# Shaping a nanobody against the SufBD protein PH0883

A surface that mixes hydrocarbon with charge poses two problems: a binder must cover the nonpolar groups, and it must compensate any charges from which it strips water. This site on PH0883, an iron-sulfur cluster assembly SufBD family protein from Pyrococcus horikoshii, posed both. Its helical methionines and alanines lay among acidic residues, lysines and polar loops.

Target sequence: MLLNGEDGSMTIKINHVKEYEALVEIYKKEGLDTSLFGNRIAAIIISGDKIIGLNSVPGVKIRGEEVENGVKADIEIADNVKLPFPIHLCTGYLRSEGYQKVIFNIKIGKNSIVKFTSHCIFPYAKDFSHEALTSIKVGENSWVSYEDEHIHGEGVRMISKTEIELNKNARYTGKFSLTKHRAKELKLEMIANLGERSVLELESKVKAVKDDSVEVREVAYLKGAYSRANLKSTVIAFDEARANVVNEAYGFGDYAKGHVECHEIVKGNADVQTVPLLRVKNDKAELTHEASIGRINEAQLMQLMAKGLTDEEATELIIRGLLGEY

Starting nanobody (VHH): EVQLVESGGGLVQPGGSLTLSCAASGFTFSSYALGWYRQAPGKKRELVAGITSGGSTVYMDSVKGRFTISRDNAKNSVYLQMNSLRAEDTAVYYCAAKLWYRKSWDYWGQGTLVTVSS

Predicted starting complex, target first:
Amino acid sequence: MLLNGEDGSMTIKINHVKEYEALVEIYKKEGLDTSLFGNRIAAIIISGDKIIGLNSVPGVKIRGEEVENGVKADIEIADNVKLPFPIHLCTGYLRSEGYQKVIFNIKIGKNSIVKFTSHCIFPYAKDFSHEALTSIKVGENSWVSYEDEHIHGEGVRMISKTEIELNKNARYTGKFSLTKHRAKELKLEMIANLGERSVLELESKVKAVKDDSVEVREVAYLKGAYSRANLKSTVIAFDEARANVVNEAYGFGDYAKGHVECHEIVKGNADVQTVPLLRVKNDKAELTHEASIGRINEAQLMQLMAKGLTDEEATELIIRGLLGEY
Amino acid sequence: EVQLVESGGGLVQPGGSLTLSCAASGFTFSSYALGWYRQAPGKKRELVAGITSGGSTVYMDSVKGRFTISRDNAKNSVYLQMNSLRAEDTAVYYCAAKLWYRKSWDYWGQGTLVTVSS
């Protein structure tokens, strides 16, 4: 137990101090932001089926329930809340084998601006299954960003399902990243319903290696007039990895505008399939799609190695070039 | 039982020529990229020349125009023709092979010494 609120500004509850400290050390070693464990950060910190840290701030109510093999959490942001710091969602599993299920129900009120930073921390996993169910409801005129970066061991099987509802004028920006650690087996599904004048931006980036199997499905229902969606998926696949990406956009609202973007980089014998599914249901809606497939060229790789780069350095440089990331 | 065996090294005068050979066994040679590395005393090992599985060649800047790498898939062999040799080319030369998409070279030879000295 590191800290309790003293002057009524914030209350923090920390259980299992050694396990909490182990998570902080993993963030430090992996270059994640350790300030997310600060007293002014609304947070829920999960390890296995236990809530080991819980902090609420004015305008943010977090309630958690420990359930068999996991945690169910309800997160409610009031109307007219504009947070200066992110809300921290930490989901840890520090054993090598087992199963964890986490359920997040997130409701954002009207006229609010909030950021979520989410991390799944499974560094020692060798035979571990993780199931995540997330429901996010965004009230009128609210702006939500949600960044999710994962730390995995070599044997994680993950299924993540997220449903997003955007009310009038709501905006949601979501980012998922699993590129520095082993994907192994990943099924990611995100389904969003867009109200009038709402804006959705989703970006996912996954690296698959060895015999990894990756499935990504992102769906946008542009129901409201003037709704807009941009879905971007980037898959980097090496060795004998397999990836299947399905991006769907459905244009129902007057002047709805959707864009689906898929980028693939292949090295070796990896097999990546992308399937855009665009359905215009309103003659005033506009849906577009862009795809790019880059293969790492053997001669280009060796040319860079002859200039003194290692295989890894040369590969990374080529990938950055293909993605336009400098 | 993979083997890469270099031959052809020796003492040569500046401006002279040598041909290095590397005989391979124990793997499907035609599927591999081949390379010649060298390491001089007190220096890091560096890729001198490479040849892809499809026959495209690459060279470090200091040997372009003087060295030529080639491969003979029927004989499971890779060669380095070294012309216009200079004192700074003195090193142990190593043959190496990899499936091009792997992070590291899968196989290495024992090395053959090339000395360029008057």

All structures and binding effects described here were inferred by computation, and none was observed experimentally. Residues are numbered sequentially along each chain, without an antibody numbering scheme. Each mutant was made from the incumbent, the best design up to that point.

## CDR3 and its neighbours on the binding face

The first mutant combined Ser56Thr, Asp61Glu and Lys103Gly. In the binder, CDR2 Ser56 had grazed target Ala299, framework Asp61 had formed a salt bridge with target Lys307, and CDR3 Lys103 had lain against target Glu312 in another salt bridge. With these replacements, binding was likely to be comparable, and the starting design remained the incumbent. Thr56 packed against Ala299, but both bridges disappeared, as did a like-charge approach between binder Lys64 and target Lys307. Gains and losses may have cancelled.

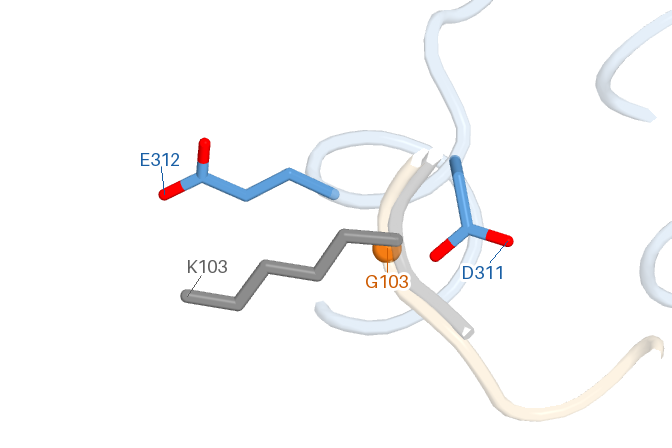
Lys103Gly beside target Asp311 and Glu312, with the old side chain gray, the new residue orange and the target residues blue. Each close-up shows one of several predicted models, with close polar atoms joined by dashes; only those that persist from model to model count as bonds in the text.

The next mutant carried Gly50Trp and Ser53Asn in CDR2, with Trp100Asn, Tyr101Gln and Arg102Tyr in CDR3. Gly50 and Arg102 had only brushed target Met302 and Asp311, respectively, while Ser53 had hydrogen-bonded to target Glu298. Trp100 had contacted target Lys267, Ile296, Glu298 and Leu301, and Tyr101 had rested on target Lys267 and Gly268. Predicted binding was far weaker. No reliable pose emerged, so new contacts could not be assigned. Losing two aromatic rings or crowding position 50 could have contributed.

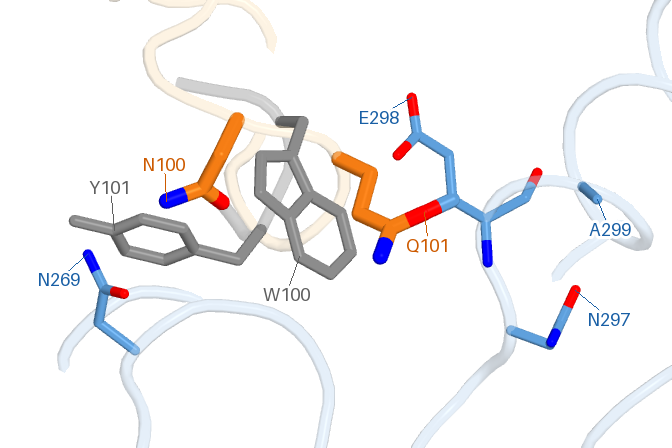
Tyr101Gln and Trp100Asn near target Asn269, Asn297, Glu298 and Ala299, with the old binder superimposed on the new pose.

Trp100Phe was then combined with Ser56Thr and Lys103Gly, altering the broadly packed indole along with the residues facing target Ala299 and Glu312. The modelled binder held on more loosely than the incumbent. Thr56 again met Ala299, but Phe100 retained only target Glu298, the Glu312 bridge was gone, and binder Tyr101 lost its backbone hydrogen bond to target Lys267. The smaller ring probably could not span the same surface, although its effect was not isolated.

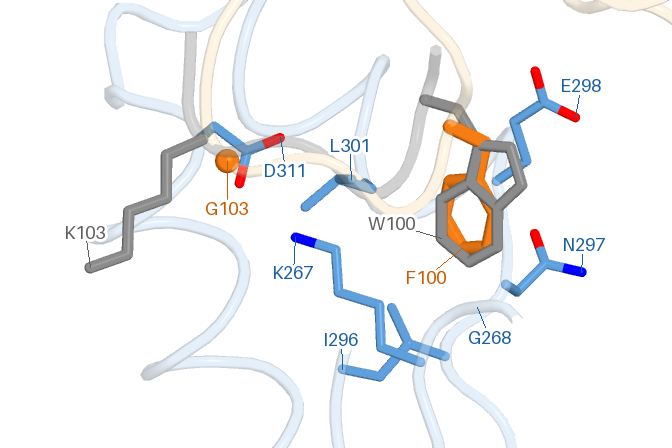
Trp100Phe and Lys103Gly, with target residues including Lys267, Ile296, Glu298, Leu301 and Asp311.

Another mutant joined Ser56Thr to Lys103Pro and Ser104Gly. Unlike the bridging Lys103, Ser104 had made no steady target contact. Predicted affinity stayed about the same, and the incumbent was kept. Thr56 packed against target Ala299, Pro103 leaned on target Glu312, and Gly104 made a backbone hydrogen bond to target Asp311. These contacts may have offset the loss of the salt bridge, of Trp100 packing against target Leu301, and of the Tyr101 bond to target Lys267.

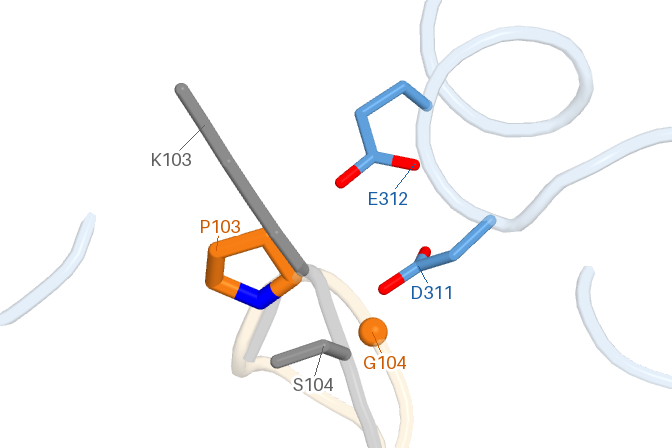
Lys103Pro and Ser104Gly beside target Asp311 and Glu312.

Made alone, Lys103Gly removed the side chain paired with target Glu312. For predicted binding, this was slightly harmful. Glycine merely grazed target Asp311, and the small penalty could reflect lost packing, lost charge pairing or a more flexible loop.

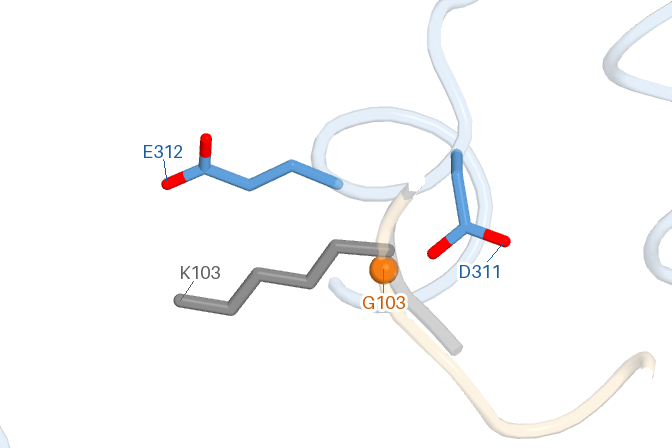
Lys103Gly with target Asp311 and Glu312.

## Around target Glu298

Ala33Thr and Lys64Glu were next combined with Ser56Thr, Lys103Pro and Ser104Gly. Ala33 in CDR1 had touched target Met302, and framework Lys64 had stood near the similarly charged target Lys307. With all five replacements, binding was likely to be slightly better, and this mutant became the incumbent.

Thr33 kept the methionine contact and added a hydrogen bond to target Glu298, while Glu64 made no lasting contact. The other three behaved much as before, though Pro103 touched the target only lightly. Since that trio had been neutral, the new hydrogen bond or relief of charge repulsion plausibly supplied the gain.

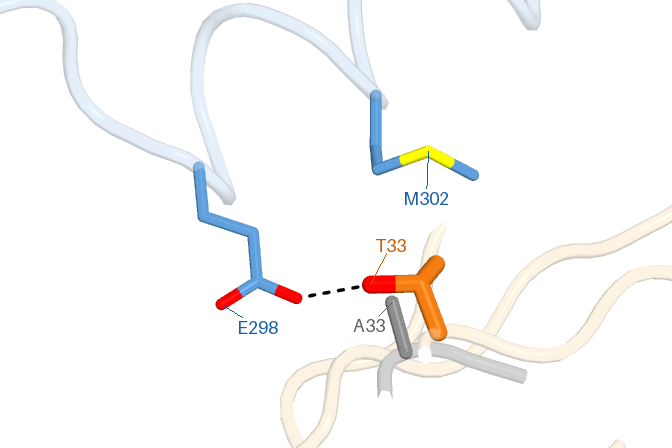
Ala33Thr beside target Glu298 and Met302.

Ser31Lys, Ser53Arg and Gly104Asn followed. Ser31 in CDR1 had lacked a steady partner, Ser53 had hydrogen-bonded to target Glu298, and the Gly104 backbone had bonded to target Asp311. Computed binding was stronger, and all three were carried forward. Arg53 preserved the backbone bond to Glu298 and added packing and a salt bridge, whereas Lys31 and Asn104 had no steady partners. Binder Tyr101 regained its bond to target Lys267 and reached target Asp239 and Glu240. Either the arginine or a resettled CDR3 might have been responsible.

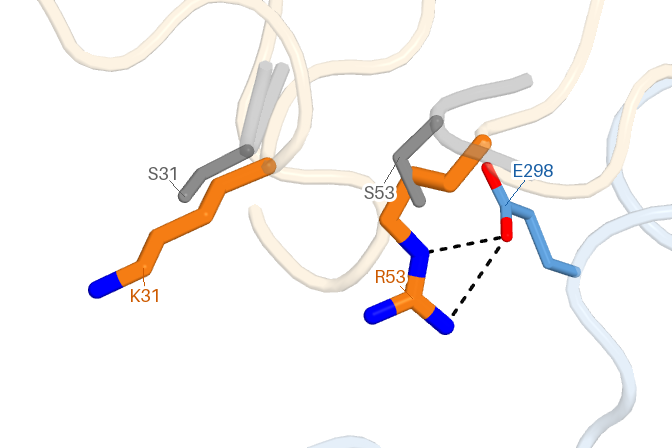
Ser53Arg and Ser31Lys, shown with target Glu298.

## CDR3 and the target loops

Tyr101Asp replaced a ring that had lain against target Asp239, Lys267 and Gly268, in a residue hydrogen-bonded to target Glu240 and Lys267. The binder was predicted to hold on slightly more loosely than the incumbent. Asp101 still touched Lys267 and Gly268 but lost both bonds, while binder Lys98 gained packing against target Met305 and Asp311. A short carboxylate presumably suited this acidic neighbourhood less well than a long, neutral hydrogen-bond donor.

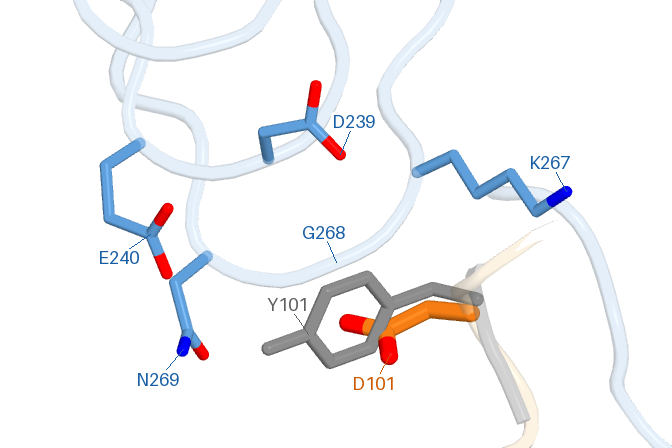
Tyr101Asp among target Asp239, Glu240, Lys267, Gly268 and Asn269.

Leu99Val changed a CDR3 residue that had made no steady contact with the target. Predicted affinity went up, and the mutant became the incumbent. Val99 also lacked a steady contact, but binder Tyr101 now packed against target Asn269 and hydrogen-bonded to it. Valine branches at its beta carbon, which restricts backbone conformation, so it may have helped position the neighbouring aromatic residues.

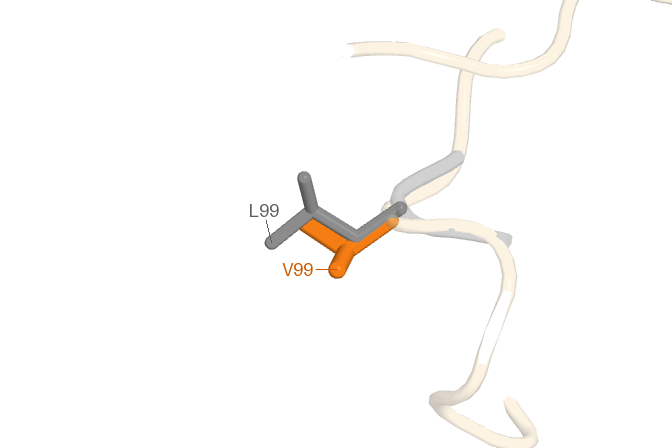
Leu99Val, with no target residue near enough to be drawn.

## The helical face and the supporting loop

Thr33Ser and Val99Ile were made together. Thr33 had engaged target Glu298 and Met302, while Val99 had no steady partner. For predicted binding, the pair was inconsequential, and neither was kept. Ser33 retained the hydrogen bond but, lacking the methyl group, lost the methionine contact. Ile99 stayed off the target, and binder Tyr101 lost its packing against target Asn269. Both lost contacts appeared dispensable here.

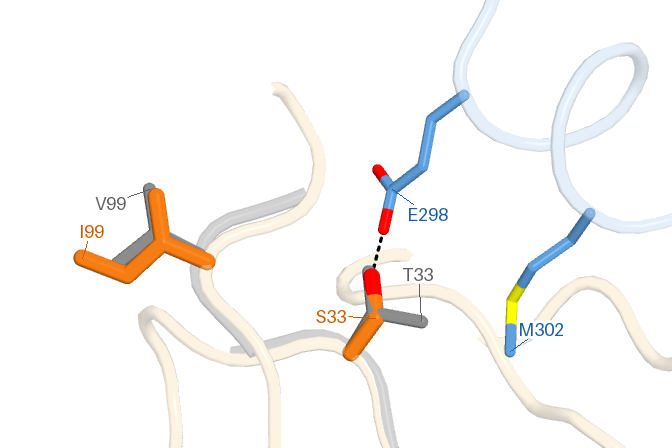
Thr33Ser and Val99Ile, shown with target Glu298 and Met302.

The next mutant paired Val58Asn with Pro103Arg. Val58 in CDR2 had covered target Met302, Gln303 and Ala306, and Pro103 had by now settled against target Asp311 and Glu312. With both replacements, binding was likely to be comparable, so the incumbent stood. Asn58 gave up Ala306 but hydrogen-bonded to the Gln303 backbone, and Arg103 formed a salt bridge with Glu312. Binder Thr52 and Trp100 gained packing, while Tyr101 lost hold of target Asn269. One set of contacts had apparently been traded for another of similar worth.

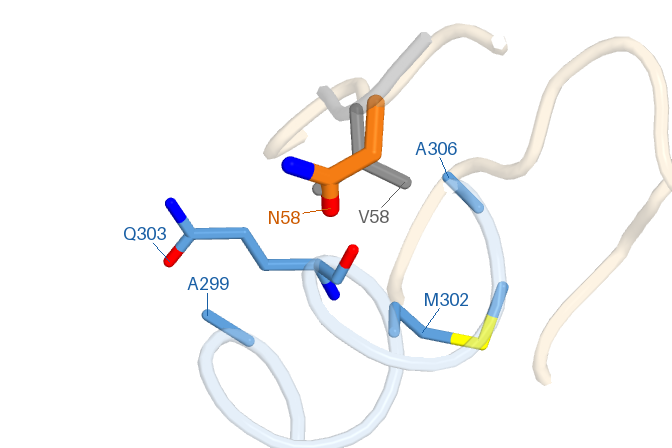
Val58Asn beside target Ala299, Met302, Gln303 and Ala306.

Arg53Asn replaced the residue that had engaged target Glu298 through packing, a salt bridge and a backbone hydrogen bond. Computed binding was about the same, and the incumbent kept its arginine. Asn53 scarcely reached Glu298, and some packing elsewhere also lapsed, so the contacts did not explain this tolerance. Exposed salt bridges often barely repay their desolvation, and the earlier gain could not safely be credited to Arg53.

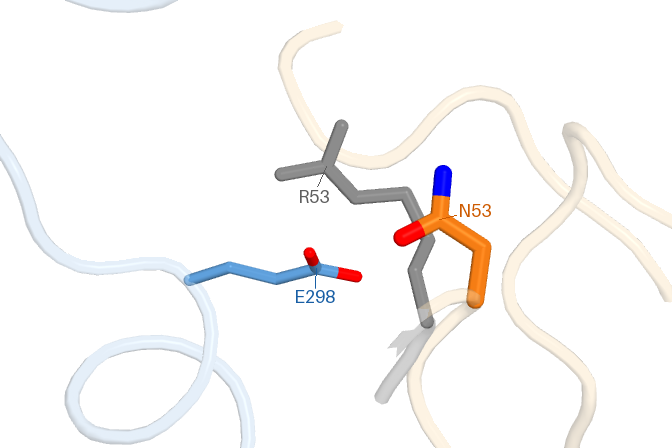
Arg53Asn beside target Glu298.

Val99Ile was also made alone, at the CDR3 position that lacked a target partner. The modelled binder held on about as tightly as the incumbent, and valine was retained. No contacts changed, consistent with either beta-branched residue supporting the loop.

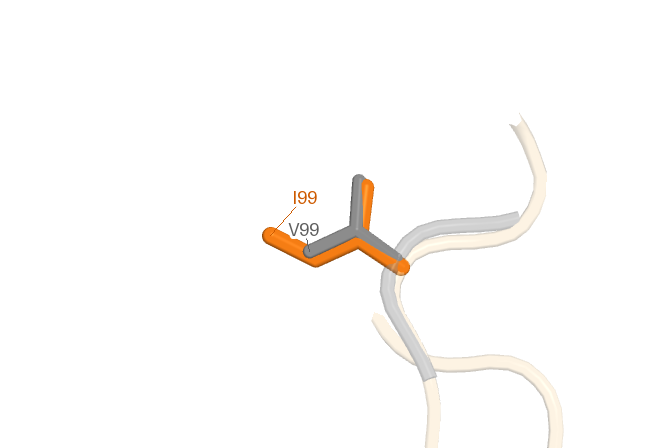
Val99Ile, with no target residue close enough to be shown.

Lys31Arg, Val99Leu and Arg102Lys were then combined. Neither Lys31 nor Val99 had steadily touched the target, and Arg102 had only skimmed target Asp239, Glu240 and Asp311. Predicted affinity went down slightly. Arg31 and Leu99 found no partners, and although Lys102 formed a salt bridge with Asp239, binder Tyr101 lost its packing against target Asn269. The return to leucine was a plausible cause, given the earlier single replacement at that position.

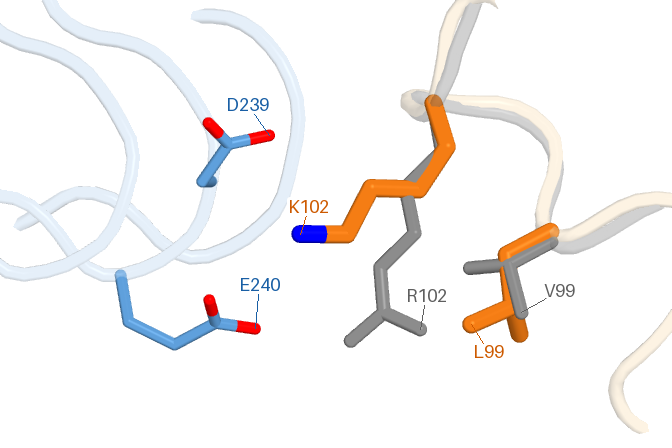
Arg102Lys and Val99Leu, shown with target Asp239 and Glu240.

## The whole interface

The best design was the incumbent established by Leu99Val. It differed from the start by Ser31Lys, Ala33Thr, Ser53Arg, Ser56Thr, Lys64Glu, Leu99Val, Lys103Pro and Ser104Asn. Its predicted binding was far better than that of the starting nanobody, although the interface was modelled with only moderate confidence.

Final sequence: EVQLVESGGGLVQPGGSLTLSCAASGFTFSKYTLGWYRQAPGKKRELVAGITRGGTTVYMDSVEGRFTISRDNAKNSVYLQMNSLRAEDTAVYYCAAKVWYRPNWDYWGQGTLVTVSS

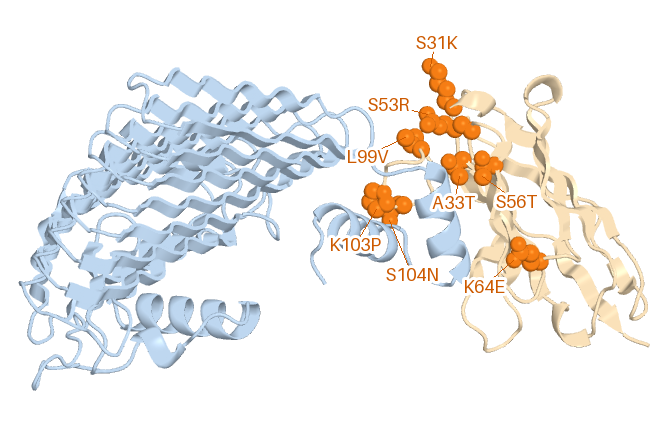
The final complex, with the target pale blue, the binder pale orange and the side chains that differ from the start as orange spheres.

The predictions favored two large aromatic residues in CDR3: Trp100 across target Lys267, Ile296, Glu298 and Leu301, and Tyr101 against the loops bearing target Glu240 and Asn269. Beside them, valine or isoleucine was preferred to leucine at binder position 99.

On the helical face, binder Leu47, Thr52, Thr56, Val58 and Trp105 covered the target's alanines and methionines, and a small hydroxyl residue at position 33 reached target Glu298. Binder Asp61 and Lys98 paired with target Lys307 and Asp311, respectively. None of these residues was tested singly. Binder positions 53, 58 and 103 tolerated quite different side chains, and extra salt bridges did not reliably help.

The predictions argued against shrinking the aromatic pair, placing aspartate at binder position 101 or reducing position 103 to glycine. More tentatively, they favored keeping positive charge away from target Lys307.